# Fitting a helical minibinder to a bacterial polysaccharide deacetylase

The site on this bacterial polysaccharide deacetylase poses a problem of mixed chemistry. Aliphatic and aromatic side chains lie among arginines, lysines and glutamates, so a binder must cover nonpolar surface without stranding the charges around it. The starting design is a 78-residue minibinder that approaches the site with helices 1, 2 and 4. All structures and effects on binding reported here are computational predictions, not measurements.

Target sequence: MNFTYGEYIKLIDLLKEKNYHFCSYLDCDRYNKSVIFRHDIDTSLDKALDIARLEHKNNISSTFFVLLSTDFYNIFSKKSNDIIKDIISLGHQIGLHFDEKSYPINNVKDLEYYIKKEISVLECAVGKKIQVVSMHRPSKWILENDVQFDGIINSYSKKYFSDFKYLSDSRMHWREDVIGIIKSELYNKLHILTHPFWYSEKEETMGEKLTKFIDRAKVERYYNLKDNIRDLNDVINEGDIV

Starting design: SSSSEKLSSEQNRLWLIMLIQAEQDGNDKLADALYELAEKSNSDSFISNLQSFLAEFSADGDIDDFYIDFLDEFLASQ

Here is the predicted structure of the unmutated complex.
């Protein structure tokens, strides 16, 4: 499976053809054949919105995990906040993508404290209850333990890895035959991670995707400066940047 | 097929956690080898195959002590 929107739609269509119900972490137990479709937004909210719109157009919903402790987007900026609210309005759920490396965490209580703090902030930003967390670059310690949180679903818990067949496109690579596994119907419960950043209309290399992301950040920074410095063109030539 | 042809739920978790760590480390060779190991294994053979595999990779200095330590903790909990 390549990383085009055409192949992404074929994946959705196959899951529907095999009678998997697209569900959240909250209602996945209501169905005998279920798929938790989840997306980690590690870099680009714009790409997440593209996937959210594509999924909505194909009559499915999924869970989008959003970082607070990232340099790539700020959930309180008008642009970022509008994107997240648009994803919600399309029928999707929001979870917290938690980066433990942002905090001095020494035990489970520290971990739960900072997760709850970030959830509270995210809830304020988007006006929706947030009930699930995923780990962005979890430590060995988190991976070694089946960590549970009071009132918050840990997407890395034993239930979602042991009772569900986990499939991931991490590092822009499907290491299993995801299509063959779905066609086999050997697993009633699927937990499928996709990263919106990997997908595009036409096939692109990782280098092309990353270069485009960097190039667009340069342009975005220029226009952010222009909003704050009226005579920016007198100092920096727009044509050299855009 | 039969349940003996699949990894157990606990074995799947062990395998997945090692895979996640390998991907975080950018170790695509190890990640691919973990998938090959799971494909070749069933609930009866997985642990012995994993032990042999990690011993081979550890001898080359290609892996963090995490994988061996986590396997040891898994076995102690069985």
């Amino acid at each position: 499976m390549n990383f085009t929107y055409g192949e992404y739609i074929k994946l959705i269509d196959l899951l529907k053809e095999k009678n998997y119900h697209f569900c959240s972490y909250l209602d996945c137990d209501r169905y005998n054949k279920s798929v938790i479709f989840r997306h980690d937004i590690d870099t680009s909210l714009d790409k997440a919105l593209d996937i959210a719109r594509l999924e909505h157009k194909n009559n499915i919903s999924s869970t989008f995990f959003v970082l607070l402790s990232t340099d790539f987007y700020n959930i309180f900026s008008k642009k970022s906040n509008d994107i997240i609210k648009d994803i919600i309005s399309l029928g999707h759920q929001i979870g917290l993508h938690f980066d433990e490396k942002s905090y001095p965490i020494n035990n489970v209580k520290d971990l739960e404290y900072y997760i709850k703090k970030e959830i509270s902030v995210l809830e304020c930003a988007v006006g929706k209850k947030i009930q699930v967390v995923s780990m962005h670059r979890p430590s060995k310690w988190i991976l070694e333990n089946d960590v549970q949180f009071d009132g918050i679903i840990n997407s890395y818990s034993k239930k979602y890895f042991s009772d569900f067949k986990y499939l991931s496109d991490s590092r822009m690579h499907w290491r299993e035959d995801v299509i063959g596994i779905i066609k086999s119907e050997l697993y009633n419960k699927l937990h499928i991670l996709t990263h919106p950043f990997w997908y595009s209309e036409k096939e692109e290399t990782m280098g092309e995707k990353l270069t485009k992301f960097i190039d667009r950040a340069k342009v975005e920074r220029y226009y952010n400066l222009k909003d704050n410095i009226r005579d920016l063109n007198d100092v920096i030539n727009e044509g050299d940047i855009v | 097929s039969s349940s003996s042809e699949k990894l157990s739920s606990e074995q799947n978790r062990l395998w997945l956690i090692m895979l996640i760590q390998a991907e975080q480390d950018g170790n695509d060779k190890l990640a691919d080898a973990l998938y090959e190991l799971a494909e070749k294994s069933n609930s009866d053979s997985f642990i012995s195959n994993l032990q042999s595999f990690l011993a081979e990779f550890s001898a080359d200095g290609d892996i963090d002590d995490f994988y061996i330590d986590f396997l040891d903790e898994f076995l102690a909990s069985q």

Each mutant is compared with the working design, the best one up to that point.

## Helix 1 and the edge of helix 4

The triple mutant R13Y, E23Y, Q24L comes out behind in the prediction. In the starting binder, Arg13 rests against target Lys158, Glu23 forms a salt bridge with target Arg175, and Gln24 hydrogen-bonds to the backbone of target Pro138. The mutant cannot be placed reliably. Losing those polar links may be responsible, but no single replacement can be blamed.

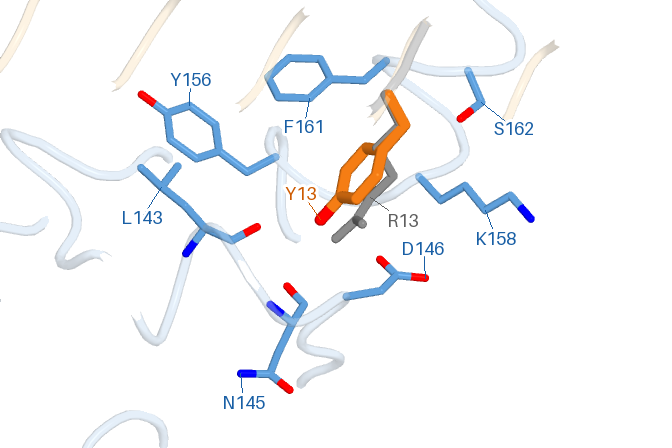
R13Y, with the mutant overlaid on the earlier pose, showing the old side chain in gray, the new one in orange and target residues including Lys158 and Phe161 in blue. Only one of the repeated predictions is pictured each time, with dashes for its possible hydrogen bonds; the discussion ignores those that don't recur across predictions.

L19F also underperforms in silico. Binder Leu19, on helix 1, only grazes target Arg175, and with phenylalanine the binding mode becomes uncertain. That faint original contact does not explain the loss.

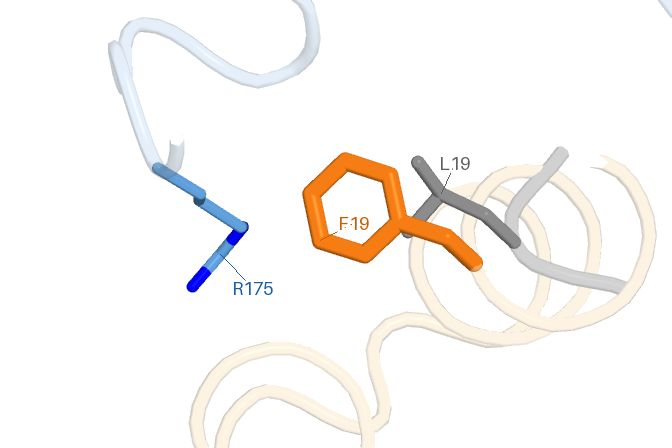
L19F beside target Arg175.

On helix 4, E73S comes out level in the prediction. Binder Glu73 lies near the like-charged target Glu144, whereas serine makes no lasting contact. Any repulsion it relieves appears to matter little.

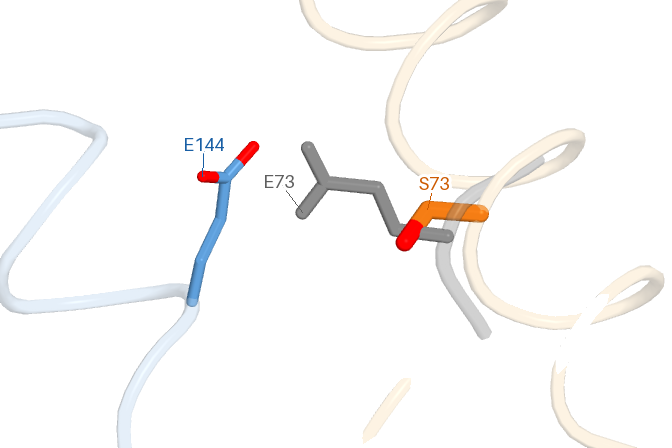
E73S beside target Glu144.

With E23S, the design falls behind in silico. Binder Glu23 lies against target Arg171 and pairs with Arg175, while the serine mutant has no dependable pose. A short, neutral side chain probably cannot satisfy this positive patch.

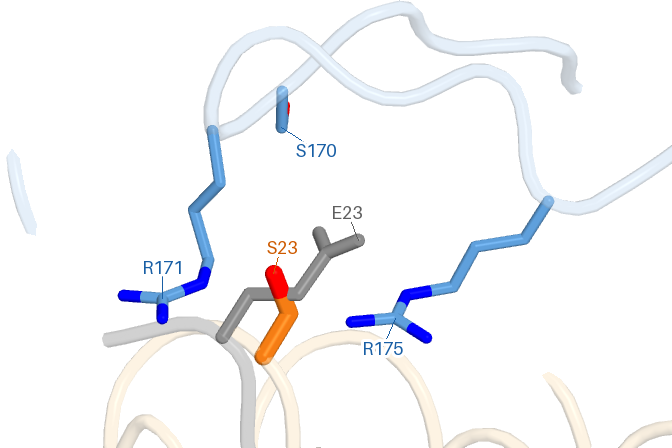
E23S with target Ser170, Arg171 and Arg175.

## Helix 2 and the neighboring face of helix 1

A38R outperforms the starting design in silico and becomes the working design. Binder Ala38 has no consistent partner, but arginine reaches target Glu176 to form a salt bridge, despite nearby Lys165. On helix 1, Arg13 gains bonds to target Asp146 and the Tyr156 backbone, and Ile20 meets target Pro138, so the benefit may extend beyond the new ion pair.

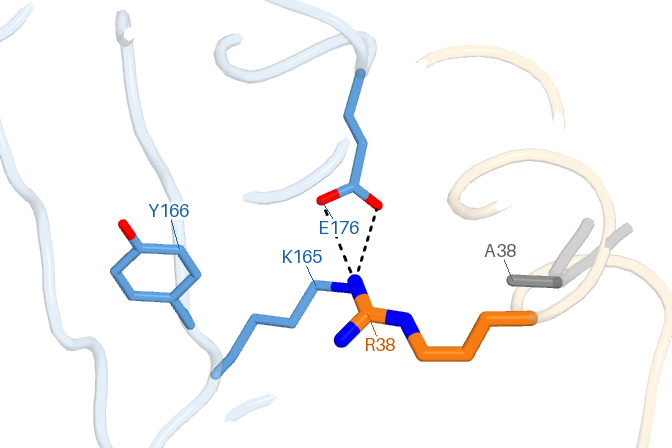
A38R with target Lys165, Tyr166 and Glu176.

R13W leaves the prediction essentially unchanged and is not kept. Binder Arg13 gives up its bonds to target Asp146 and Tyr156, and tryptophan lies against Lys158 and Phe161 instead. Aromatic packing seems to offset the lost polar contacts.

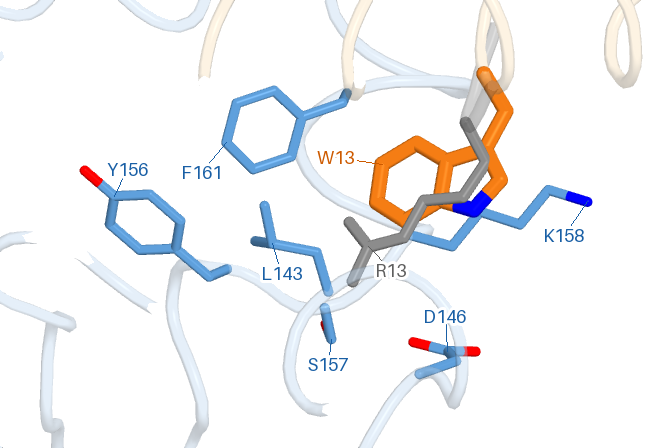
R13W with target Asp146, Tyr156, Lys158 and Phe161.

The combination E23D, Q24A, D32I comes out far behind in the prediction, with no credible placement on the target. Before replacement, binder Glu23 and Asp32 both pair with target Arg175, and Gln24 bonds to the Pro138 backbone. Shortening one acid while deleting the other and the amide plausibly weakens several anchors at once, though their shares cannot be separated.

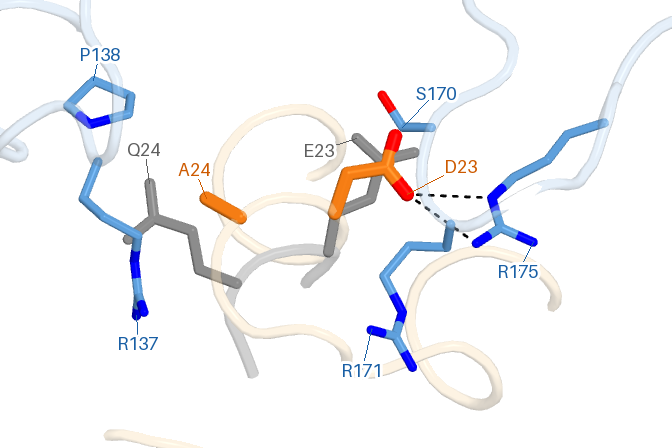
E23D and Q24A with target Arg137, Pro138, Ser170, Arg171 and Arg175.

Y35D probably underperforms in silico. Binder Tyr35, on helix 2, covers target Arg175 and Glu176, whereas aspartate scarcely reaches Arg175. The binder shifts, and its Arg13 exchanges target Asp146, Tyr156 and Lys158 for Ser162 and the Glu144 backbone. A short acid may offer too little nonpolar surface here.

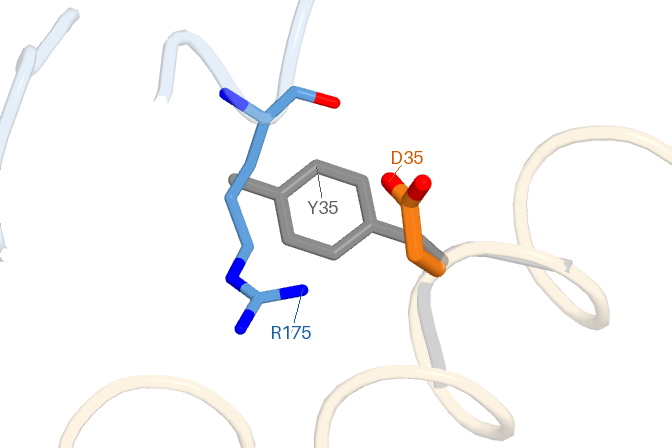
Y35D near target Arg175, with the old binder overlaid on the new pose.

Y35V comes out ahead in the prediction and is carried forward. Valine keeps the contact with target Arg175, while binder Trp15 now meets target Glu176 and Ile20 meets Phe161. Binder Arg13 again moves toward the Glu144 backbone. Taken with the tyrosine and aspartate results, this suggests that a compact nonpolar side chain best fits against the arginine.

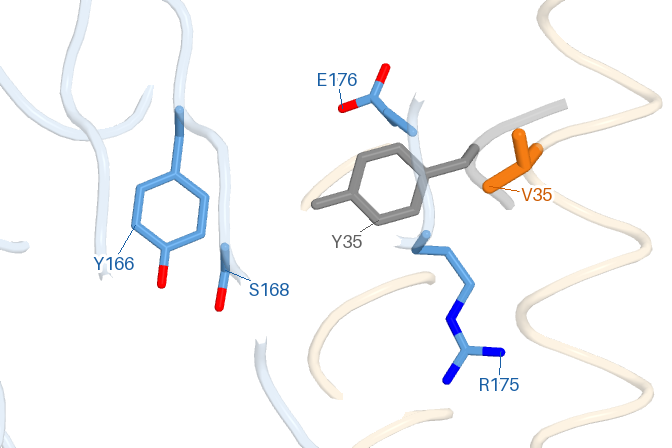
Y35V with target Tyr166, Ser168, Arg175 and Glu176.

## The amino-terminal loop and helix 1

K6R performs on a par with the working design in silico and is set aside. Binder Lys6 only brushes target Leu186 and Tyr187. Arginine lies against both and hydrogen-bonds to the Leu186 backbone, yet these added contacts bring no evident advantage.

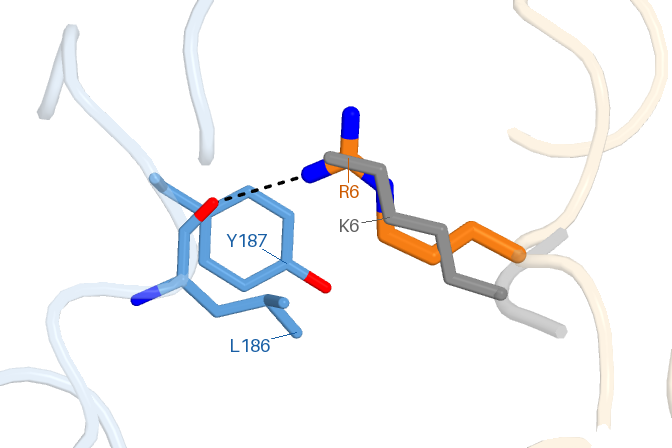
K6R with target Leu186 and Tyr187.

S9P likewise makes no appreciable difference to the prediction. Neither serine nor proline holds a contact with the target, and the early part of helix 1 apparently tolerates the ring.

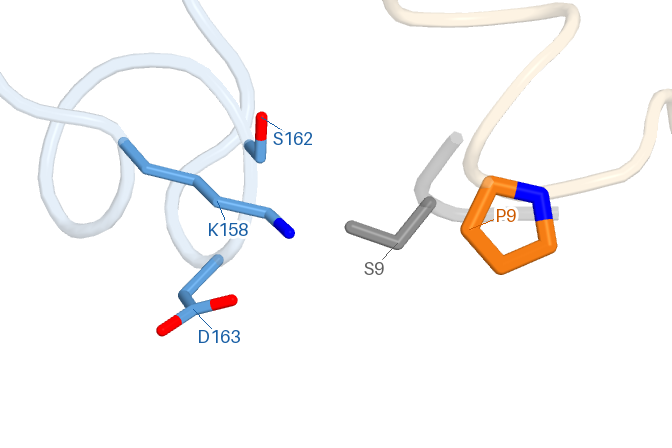
S9P near target Lys158, Ser162 and Asp163.

E23P comes out behind in the prediction. The binder's salt bridge to target Arg175 disappears, and proline hardly reaches either Arg171 or Arg175. New contacts elsewhere, including binder Asp64 pairing with target Lys140, do not compensate. As with serine, the missing charge is a likely cause, and proline may also strain the helix.

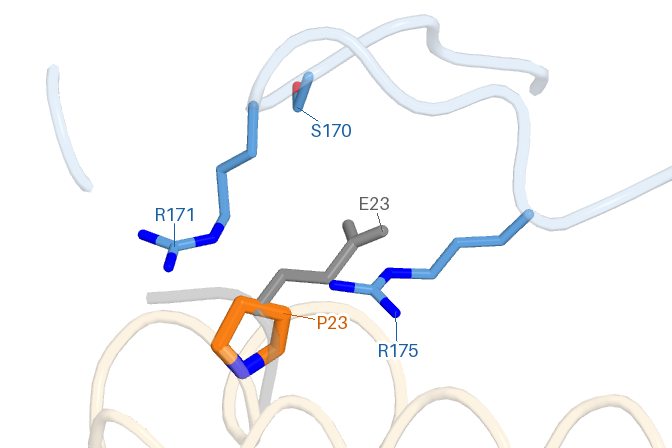
E23P with target Ser170, Arg171 and Arg175.

## Helix 4

F66R outperforms the working design in silico and takes its place. Binder Phe66 rests on target Lys140, but the arginine has no stable target contact. Binder Phe70 moves from target Glu144 to Lys140, Lys6 settles against target Tyr187, and Asn12 bonds to the backbone of target Ser162. The gain therefore appears indirect, perhaps reflecting how the whole binder sits.

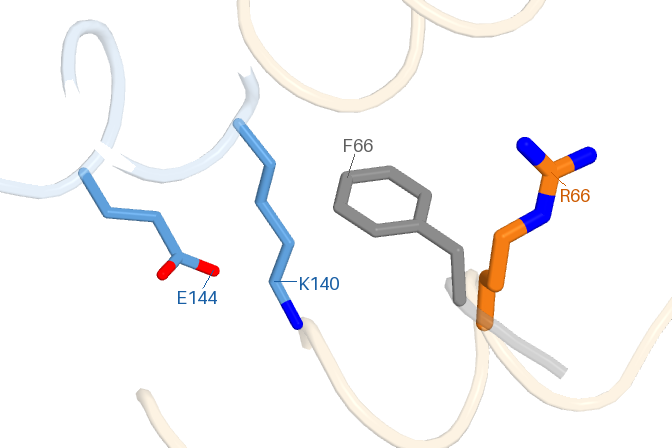
F66R near target Lys140 and Glu144.

## Along helix 1 and its flanks

The mutant L16T, L19Y, E23D comes out ahead in the prediction, and all three replacements are retained. Binder Thr16 preserves leucine's contacts with target Phe161 and Tyr166. Tyr19 lies against target Arg175 and hydrogen-bonds to it, which neither leucine nor phenylalanine could do with its side chain. Asp23 pairs with both target Arg171 and Arg175 and bonds to Ser170, where glutamate had a salt bridge only to Arg175. Binder Asn12 also adds bonds to the target backbone at Phe161 and Phe164.

No replacement can be credited alone. Since E23D also belongs to the earlier mutant that lacked Gln24 and Asp32, aspartate may be suitable only when its neighbors support it.

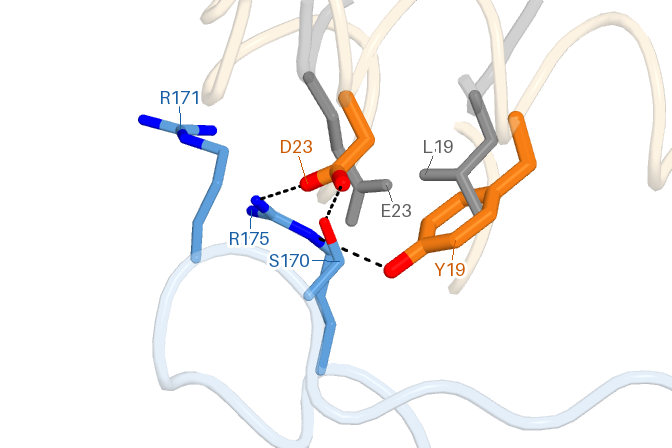
E23D and L19Y with target Ser170, Arg171 and Arg175.

Together, S4D, R13W and L30F outperform the working design in silico and are adopted. Binder positions 4 and 30 have no persistent target contact before or after. Trp13 loses arginine's hydrogen bonds to the backbone of target Leu143 and Glu144, but packs against Glu144 and keeps the contacts with Lys158, Phe161 and Ser162. R13W alone was neutral on an earlier design, so the gain could come from its new surroundings or from the other two replacements.

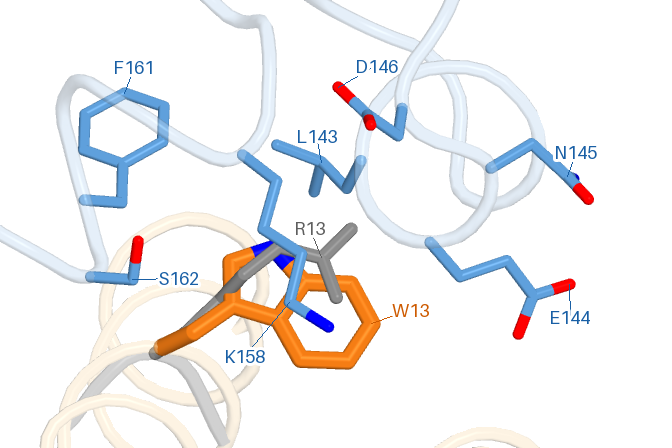
R13W with target Leu143, Glu144, Lys158, Phe161 and Ser162.

The mutant S3V, E5V, S9P comes out about even in the prediction and is not kept. Binder positions 3 and 5 remain without steady partners, and Pro9 touches target Ser162 just as serine does. Binder Gln21 gains a hydrogen bond to target Glu144 while Phe70 leaves target Lys140, with no clear net effect.

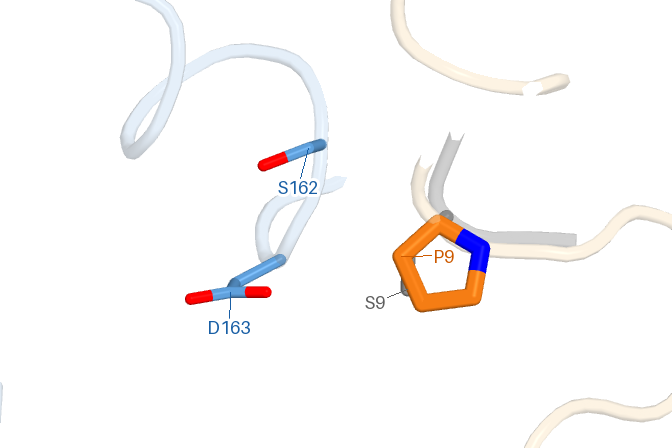
S9P with target Ser162 and Asp163.

## What the site favors

The best design carries S4D, R13W, L16T, L19Y, E23D, L30F, Y35V, A38R and F66R. It comes out far ahead of the starting design in the prediction, with a confidently modelled interface.

Final design: SSSDEKLSSEQNWLWTIMYIQADQDGNDKFADALVELREKSNSDSFISNLQSFLAEFSADGDIDDRYIDFLDEFLASQ

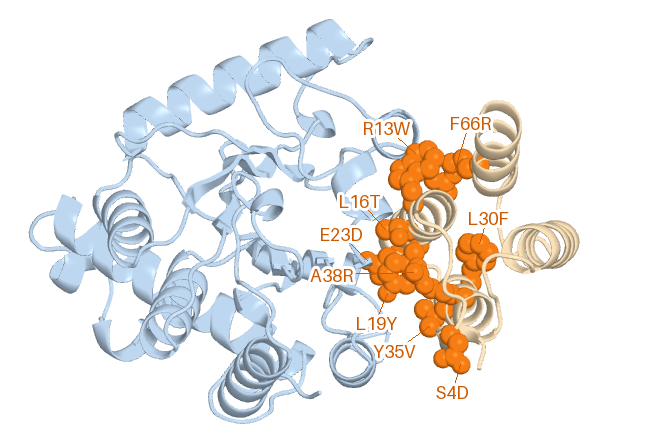
The final complex, with the target in pale blue, the binder in pale orange and side chains that differ from the start as orange spheres.

The predictions favor acids at binder positions 23, 28 and 32 facing target Arg171 and Arg175, with Tyr19 and a compact nonpolar Val35 lying against Arg175. Beside this cluster, binder Trp13, Thr16, Ile17 and Ile20 cover target Leu143, Phe161 and Tyr166, while Asn12 and Gln24 hydrogen-bond to exposed target backbone. Arginine is favored at binder positions 38 and 66, although its partners vary. In the final model, Arg38 bonds to target Tyr187 and Arg66 rests against Lys140.

The predictions disfavor removing the charge at binder position 23, stripping several polar anchors together, phenylalanine at 19 and probably aspartate at 35. The replacements tested at positions 6, 9 and 73 offer little predicted benefit.